# Reading a nanobody interface, change by change

The starting design is a nanobody (VHH) set against the molybdopterin converting factor small subunit from Bacteroidota, possibly just one domain of it. Its CDR1 and CDR2 loops rest largely on the target's helices, while CDR3 spans a helix and a strand. All structures and outcomes here come from computation: they are plausible predictions that no measurement has confirmed.

Target sequence: MKKILLLFFALLNFATCRGQSAYVILKDKETITDLITIYKVLPESSTTTELSEAELDLVKKASIEYIKDFNTAISEEFRKRGERKKYAKMYQIENLSNYKIQYVPYLNGKGEKEIWINGFCNDFDKDWRRELIHVFDGGNCYFTIRLNLTTGERLGIGTNGYA

Starting design: QVQLQESGGGLVQAGGSLRLSCAASRSDSRIIEVNWYRQPPGMQRELVATIIAGIDPEYADSVKGRFTISRDRARNTVYLQMNSLKPEDTGVYYCNALLMSQRTLKFYDYWGQGTQVTVSS

This is the structural model for those sequences.
Amino acid sequence: MKKILLLFFALLNFATCRGQSAYVILKDKETITDLITIYKVLPESSTTTELSEAELDLVKKASIEYIKDFNTAISEEFRKRGERKKYAKMYQIENLSNYKIQYVPYLNGKGEKEIWINGFCNDFDKDWRRELIHVFDGGNCYFTIRLNLTTGERLGIGTNGYA
Amino acid sequence: QVQLQESGGGLVQAGGSLRLSCAASRSDSRIIEVNWYRQPPGMQRELVATIIAGIDPEYADSVKGRFTISRDRARNTVYLQMNSLKPEDTGVYYCNALLMSQRTLKFYDYWGQGTQVTVSS
Repeated sequence: MKKILLLFFALLNFATCRGQSAYVILKDKETITDLITIYKVLPESSTTTELSEAELDLVKKASIEYIKDFNTAISEEFRKRGERKKYAKMYQIENLSNYKIQYVPYLNGKGEKEIWINGFCNDFDKDWRRELIHVFDGGNCYFTIRLNLTTGERLGIGTNGYA
Repeated sequence: QVQLQESGGGLVQAGGSLRLSCAASRSDSRIIEVNWYRQPPGMQRELVATIIAGIDPEYADSVKGRFTISRDRARNTVYLQMNSLKPEDTGVYYCNALLMSQRTLKFYDYWGQGTQVTVSS
């Protein structure tokens, strides 16, 4: 009985570890400034804020639903293309456990809380827990999502292009 | 609204080169596929070149080896480099793009107004 219980516990832990995406929350002023001035992805009015554990849970749920709708829209459009429907997967965001995720909370010009979500499958051996990963190509290895947590509005989702 | 604008057409002697450009207006939409068509005088519009992200470009047999399609994402512009031009390449060249709005997830199929290419003997 004791040996059977230990084996079951080990199997359960292994499955749980495989189901999670690694993530970091980047909320420092330098990150926000770089997103405004260097990468030009946030409006100039953007300012720093915090992200609570409850807010992060809401962001995770909302982003999963947004990704599902994004993938569905691509599948539906590509179904019309006959033989080329097989290329839909090059645009879709699948297997989130293969991505590392940077969550960047900020306030917009109205004081509403928004979040920029940066997902990637390749960090180029950079310290991604401390610095932004920003790449122009690489296709669906890279995705971004923007959400307004205050209003519930979806602000945008997409993958990178291909070279 | 996304608008496509072609440029770079004109009159050129046989054996010459032209580079056509197709610029999309500023948009939150992502380009999925770009095509170049041409319409020779008195004939139907025909596909010349296709670029779909992540896939090698495809070309009509009549232009393979002479024409090259490429994309500059930073400028939101697609190019058609046309080399070794022949009189039968004469026609109105159109760019066509399939775009997806990143916010609404809707797809749009846009056409440019066309640019004239004339290849003289």

Numbering is sequential along each chain, with no antibody scheme. Every change is in the binder, and each variant is compared with the baseline, the best design up to that point.

## I52T, A53S and F107Y

Q: Binder Ile52 touches target Arg84, Ala53 meets target Tyr91 and Tyr162, and Phe107 covers target Ala73, Ile74 and Glu77. What happens when all three become hydroxyl-bearing residues?

A: The variant ranks far worse. It has no reliable pose, so contacts cannot explain the loss.

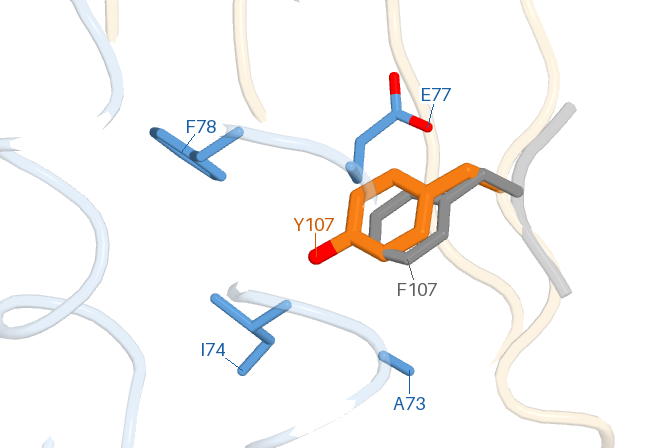
F107Y near target Ala73, Ile74, Glu77 and Phe78, with the old side chain gray, the new one orange and target residues blue. Each close-up shows one of several predicted models, with close polar atoms joined by dashes; a bond that most other predictions lack is treated as absent in the text.

## R30M and L105K

Q: Binder Arg30 hydrogen-bonds to target Thr159 and Asn160, while Leu105 lies against target Tyr66, Asp69 and Phe70. How do methionine and lysine fare?

A: Binding is predicted to be worse, and the pose is uncertain. Lysine's charge may suit that largely aromatic patch poorly, but neither change is isolated.

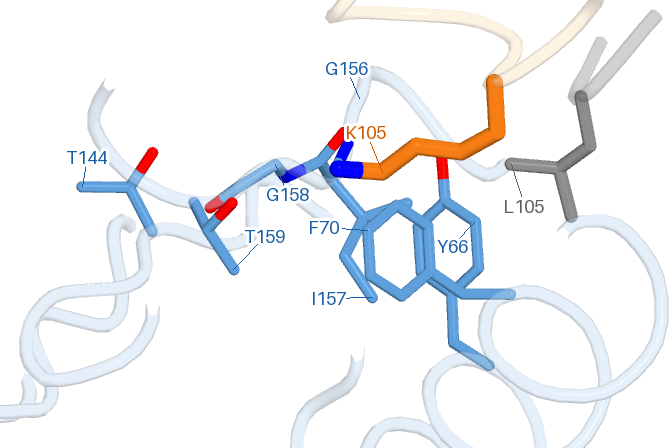
L105K near target Tyr66 and Phe70, with the variant laid onto the earlier pose.

## I31P and Q102R

Q: Binder Ile31 has no lasting target contact, whereas the Gln102 backbone hydrogen-bonds to target Tyr66 and Ile157. What do proline and arginine do?

A: The variant ranks better and becomes the baseline. Arg102 keeps those bonds, adds one to target Thr144 and touches target Gly158. Binder Arg73 gains a salt bridge to target Asp137, although Arg30 loses its bonds to the target backbone. Pro31 makes no steady contact but may stiffen CDR1, so either change could contribute.

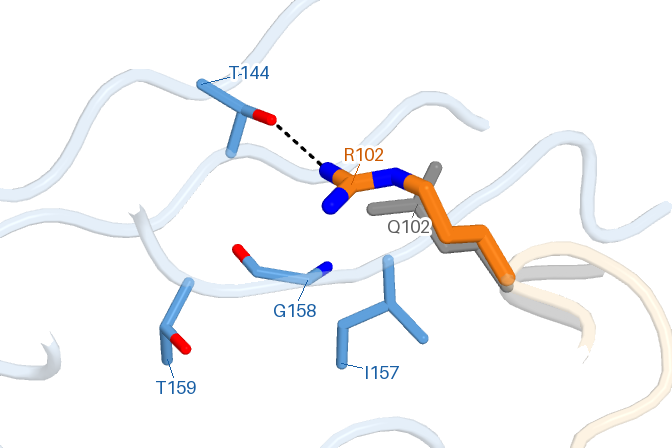
Q102R beside target Thr144, Ile157, Gly158 and Thr159.

## I52F and F107Y

Q: Binder Ile52 now touches target Arg84 and Tyr91, and Phe107 still covers target Ala73, Ile74 and Glu77. How do phenylalanine and tyrosine compare?

A: The predicted effect is positive, and both are carried forward. Phe52 nestles among target Phe78, Arg81, Arg84 and Tyr87, while Tyr107 packs only against target Glu77. A flat ring plausibly suits the aromatic and arginine side chains around position 52, though credit cannot be divided.

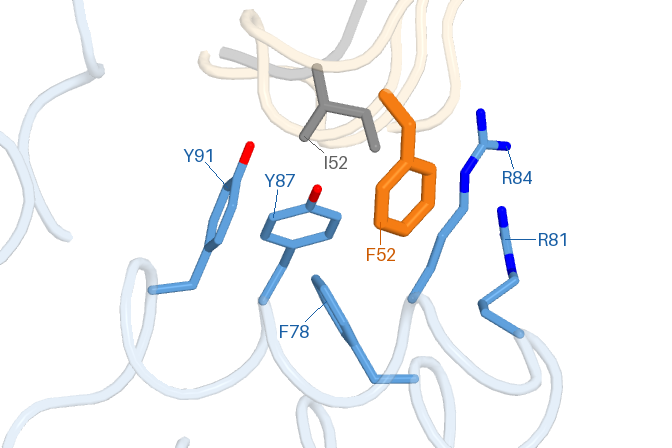
I52F among target Phe78, Arg81, Arg84, Tyr87 and Tyr91.

## I32V and I55V

Q: Binder Ile32 contacts target Glu77, Phe78 and Tyr91, and Ile55 contacts target Tyr87 and Met90. What if each loses a carbon?

A: The variant is predicted to bind far worse. The valines keep those partners except Glu77, and binder Phe52 loses target Arg81. Looser packing may contribute, but the contacts hardly explain so large a drop.

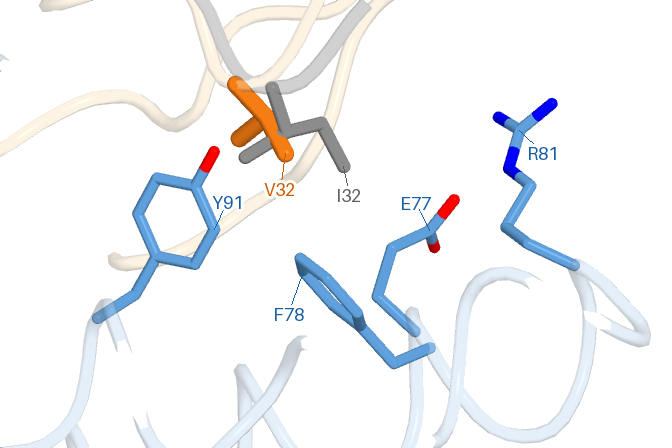
I32V beside target Glu77, Phe78, Arg81 and Tyr91.

## I55L, R103H and Y107W

Q: Binder Ile55 touches target Tyr87 and Met90, Arg103 forms a salt bridge with target Glu153, and Tyr107 touches target Glu77. How does replacing all three rank?

A: It ranks worse. Leu55 loses Met90, and His103 trades the salt bridge for a hydrogen bond to the backbone of target Arg154. These losses may outweigh Trp107's new contacts with target Ala73 and Ile74.

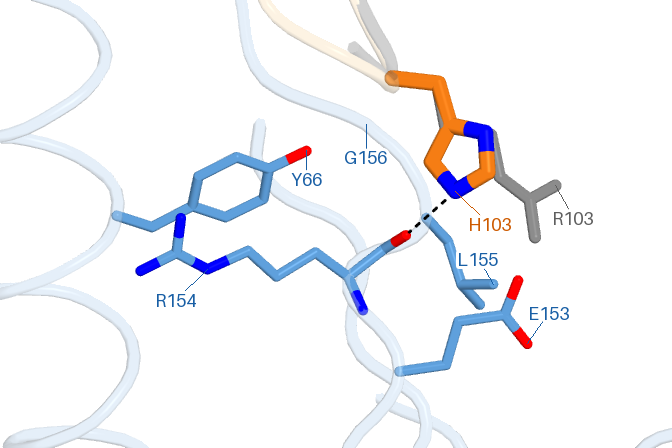
R103H near target Glu153, Arg154 and Leu155.

## I55T, D56L and E58Q

Q: Binder Ile55 rests on target Tyr87 and Met90, while Asp56 and Glu58 form salt bridges with target Arg84. What follows from a threonine and two uncharged replacements?

A: The predicted effect is strongly negative. Thr55 exchanges Met90 for Arg84, Leu56 finds no steady partner, and Gln58 only grazes Arg84. The likely cost is giving up charge pairing without gaining nonpolar packing in return.

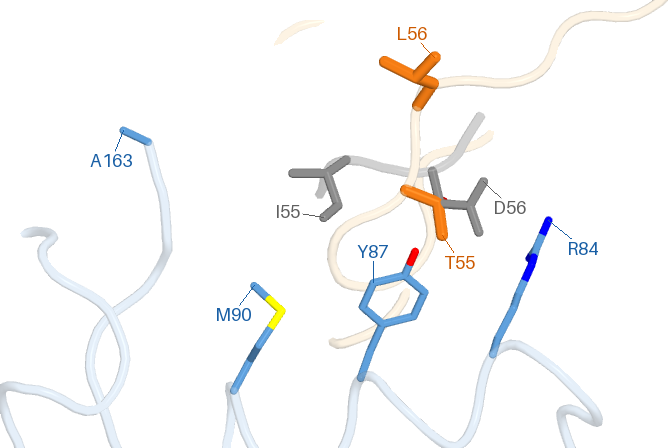
I55T and D56L near target Arg84, Tyr87 and Met90.

## F52W and R103M

Q: Binder Phe52 sits among target Phe78, Arg81, Arg84 and Tyr87, and Arg103 pairs with target Glu153. How do tryptophan and methionine fare?

A: They rank far worse, with no dependable pose to interpret. An oversized ring and the removal of a paired charge are both possible causes.

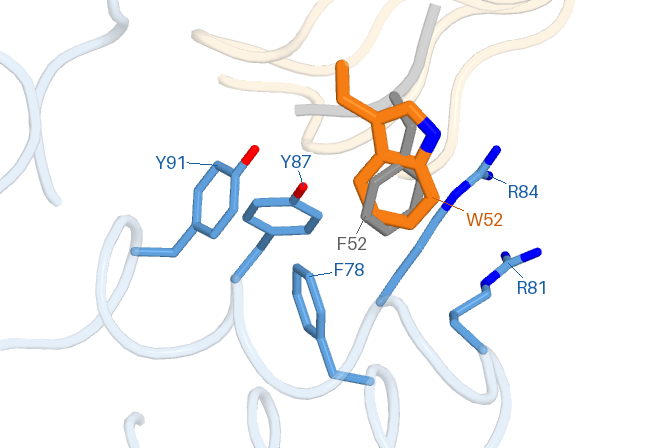
F52W with target Phe78, Arg81, Arg84, Tyr87 and Tyr91.

## F52Y and R102S

Q: Binder Phe52 fills that same site, and Arg102 reaches target Thr144, Ile157 and Gly158. What do tyrosine and serine bring?

A: Predicted binding is far worse. Tyr52 hydrogen-bonds to target Arg84 but leaves target Phe78, Arg81 and Tyr87. Ser102 stays on the strand without reaching Thr144. Tyrosine's hydroxyl may draw the ring out of its seat, though serine could share the blame.

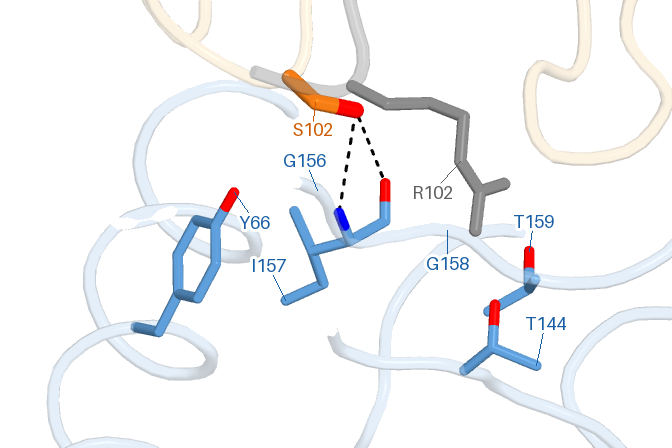
R102S near target Tyr66, Thr144, Gly156 and Ile157.

## F52R, M100L and Y107T

Q: Binder Phe52 lies between target aromatics and arginines, Met100 touches target Phe70 and Ala73, and Tyr107 touches target Glu77. What happens with arginine, leucine and threonine?

A: The variant ranks far worse, and the pose shifts. Leu100 meets target Ile74 and Tyr91, and Thr107 hydrogen-bonds to target Glu77 and Arg81. Arg52 lands close to target Arg84, where the like charges probably repel.

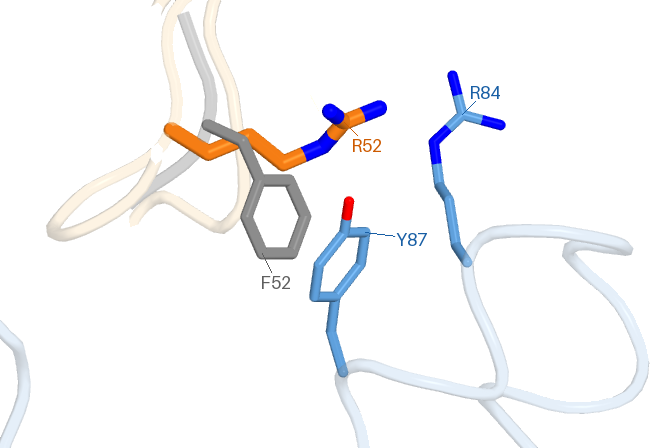
F52R near target Arg84 and Tyr87, with the old binder laid onto the new pose.

## R30Q and R102T

Q: Binder Arg30 touches target Gly161, and Arg102 hydrogen-bonds to target Tyr66, Thr144 and Ile157. What is the effect of shorter, neutral residues?

A: The predicted effect is negative. Gln30 keeps Gly161, but Thr102 loses the bonds to Thr144 and Ile157. As with serine, this suggests that position 102 benefits from arginine's reach.

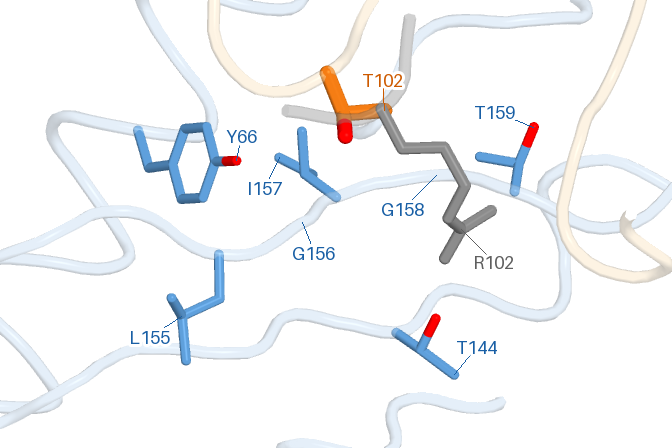
R102T near target Tyr66, Thr144, Gly156 and Ile157.

## R30I and D56V

Q: Binder Arg30 touches target Gly161, while Asp56 pairs with target Arg84 and hydrogen-bonds to target Tyr87. What if both become branched and nonpolar?

A: This variant is predicted to bind better and is the new baseline. Ile30 reaches target Phe70, and Val56 lies against target Tyr87 and Met90. Unlike the earlier leucine at 56, valine finds nonpolar partners, which may repay the lost salt bridge, although Ile30 could matter as much.

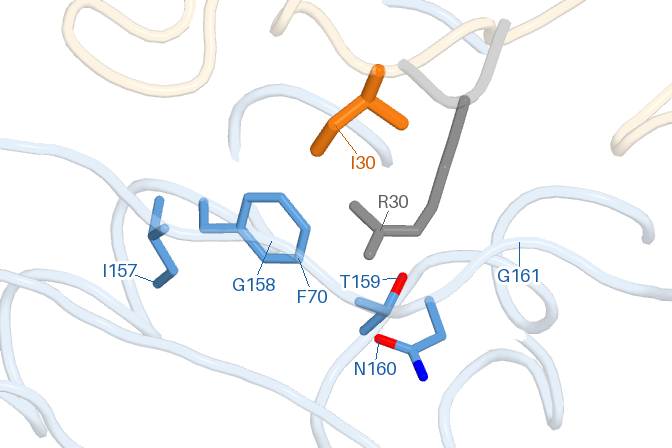
R30I near target Phe70, Thr159 and Gly161.

## T50Y and I55F

Q: Binder Thr50 just brushes target Arg84, and Ile55 now contacts target Met90 and Tyr162. How do aromatic rings fare here?

A: They rank worse. Tyr50 leans on Arg84 and Phe55 keeps both partners, but binder Ala53 loses Met90 and Tyr162, and binder Ile32 loses its backbone bond to target Tyr91. The added bulk may displace these neighbours.

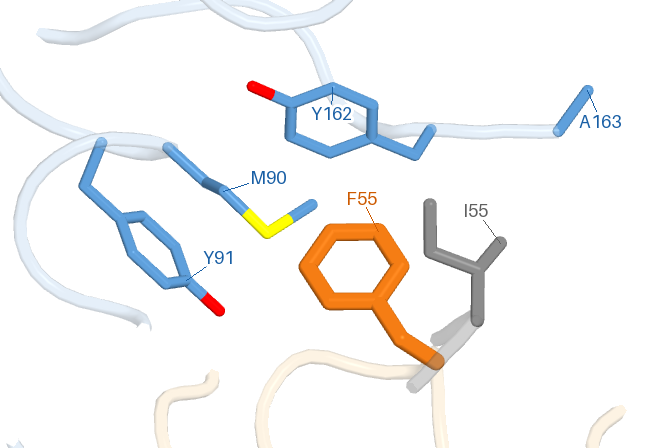
I55F beside target Met90, Tyr91, Tyr162 and Ala163.

## E33S, E58W and Y107F

Q: Binder Glu33 pairs with target Arg81, Glu58 touches target Arg84 and Tyr87, and Tyr107 now hydrogen-bonds to the backbone of target Ala73 and Ile74. What do serine, tryptophan and phenylalanine do?

A: The predicted effect is positive, and all three enter the baseline. Phe107 covers target Ala73, Ile74 and Glu77, Ser33 has no steady partner, and Trp58 only skims Tyr87. Binder Asp109 takes over the salt bridge to Arg81, perhaps making Glu33 dispensable. The contacts do not show which change drives the gain.

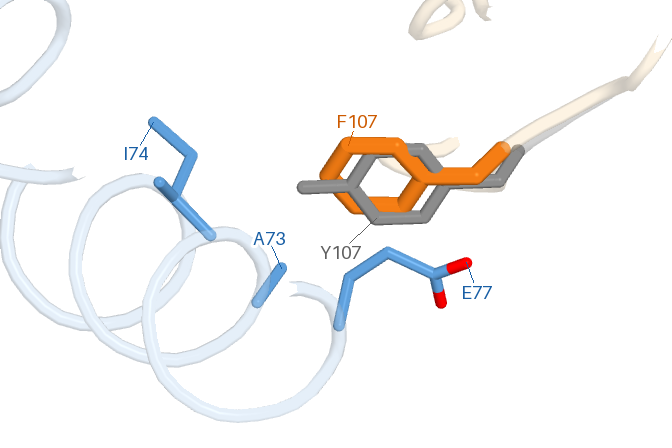
Y107F against target Ala73, Ile74 and Glu77.

## T50H and F107R

Q: Binder Thr50 grazes target Arg84, and Phe107 lies along the target helix at Ala73, Ile74 and Glu77. How do histidine and arginine compare?

A: They rank far worse. His50 hydrogen-bonds to target Arg81 and Glu83, and Arg107 pairs with Glu77 but sits near target Lys80. Binder Ile32 also loses target Phe78 and Tyr91. Repulsion and lost packing probably outweigh the new polar bonds.

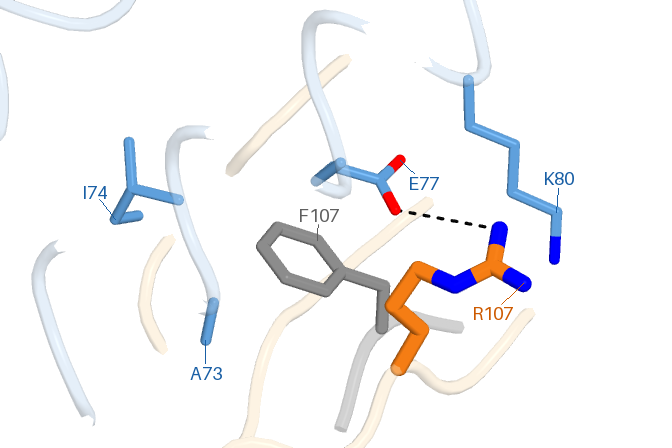
F107R near target Ala73, Ile74, Glu77 and Lys80.

## I32F, A53G and F107A

Q: Binder Ile32 touches target Phe78 and Tyr91, Ala53 touches target Tyr91 and Tyr162, and Phe107 covers its helical patch. What if the first grows while the others shrink?

A: Binding is predicted to be far worse. Phe32 adds target Ile74, but Gly53 keeps only its backbone bond to Tyr91, and Ala107 touches only target Glu77. The smaller residues likely leave nonpolar surface uncovered.

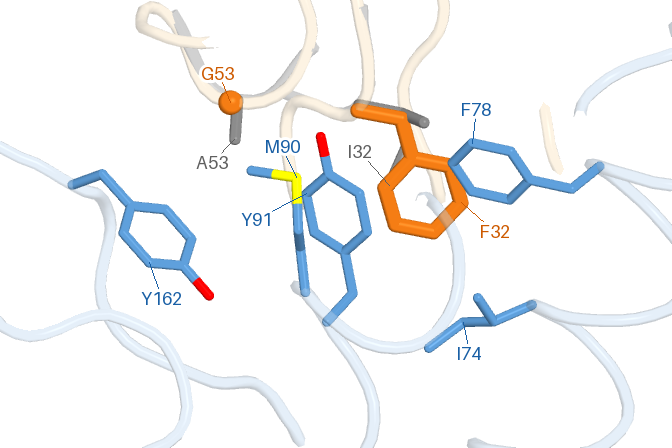
I32F and A53G near target Ile74, Phe78, Tyr91 and Tyr162.

## What this target wants from a binder

The best design is the E33S, E58W and Y107F variant, which ranks far better than the start. Overall it carries R30I, I31P, E33S, I52F, D56V, E58W and Q102R, with Phe107 restored.

Final design: QVQLQESGGGLVQAGGSLRLSCAASRSDSIPISVNWYRQPPGMQRELVATIFAGIVPWYADSVKGRFTISRDRARNTVYLQMNSLKPEDTGVYYCNALLMSRRTLKFYDYWGQGTQVTVSS

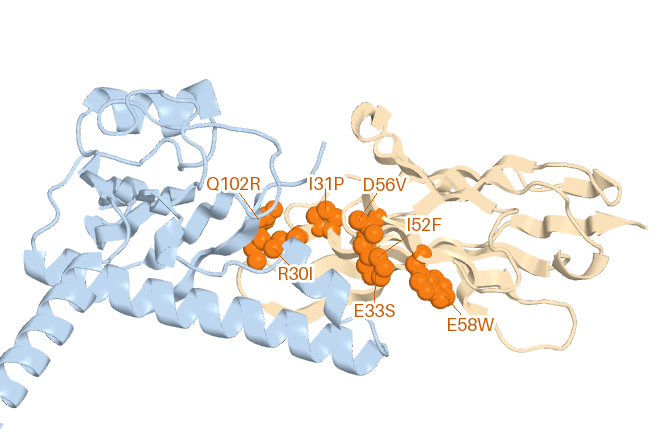
The final complex, with the target pale blue, the binder pale orange and side chains that differ from the start as orange spheres.

The predictions favor closely fitted nonpolar side chains. Binder Ile32, Phe52, Ala53, Ile55 and Val56 cover target Phe78, Tyr87, Met90, Tyr91 and Tyr162. Binder Ile30, Met100, Leu105 and Phe107 follow the target helix from Tyr66 to Glu77.

Around this packing, they favor well-placed polar contacts: binder Arg102 along the target strand at Ile157, Arg103 opposite target Glu153, and Asp109 opposite target Arg81. The binder's framework Arg71 and Arg73 hydrogen-bond to the target backbone around Tyr162.

Because changes came in groups, lessons about single positions remain inferences. Still, the predictions disfavor resizing binder Ile32 or Ile55, replacing Phe52 with larger or more polar residues, shortening Arg102, and placing positive charge beside target Lys80 or Arg84.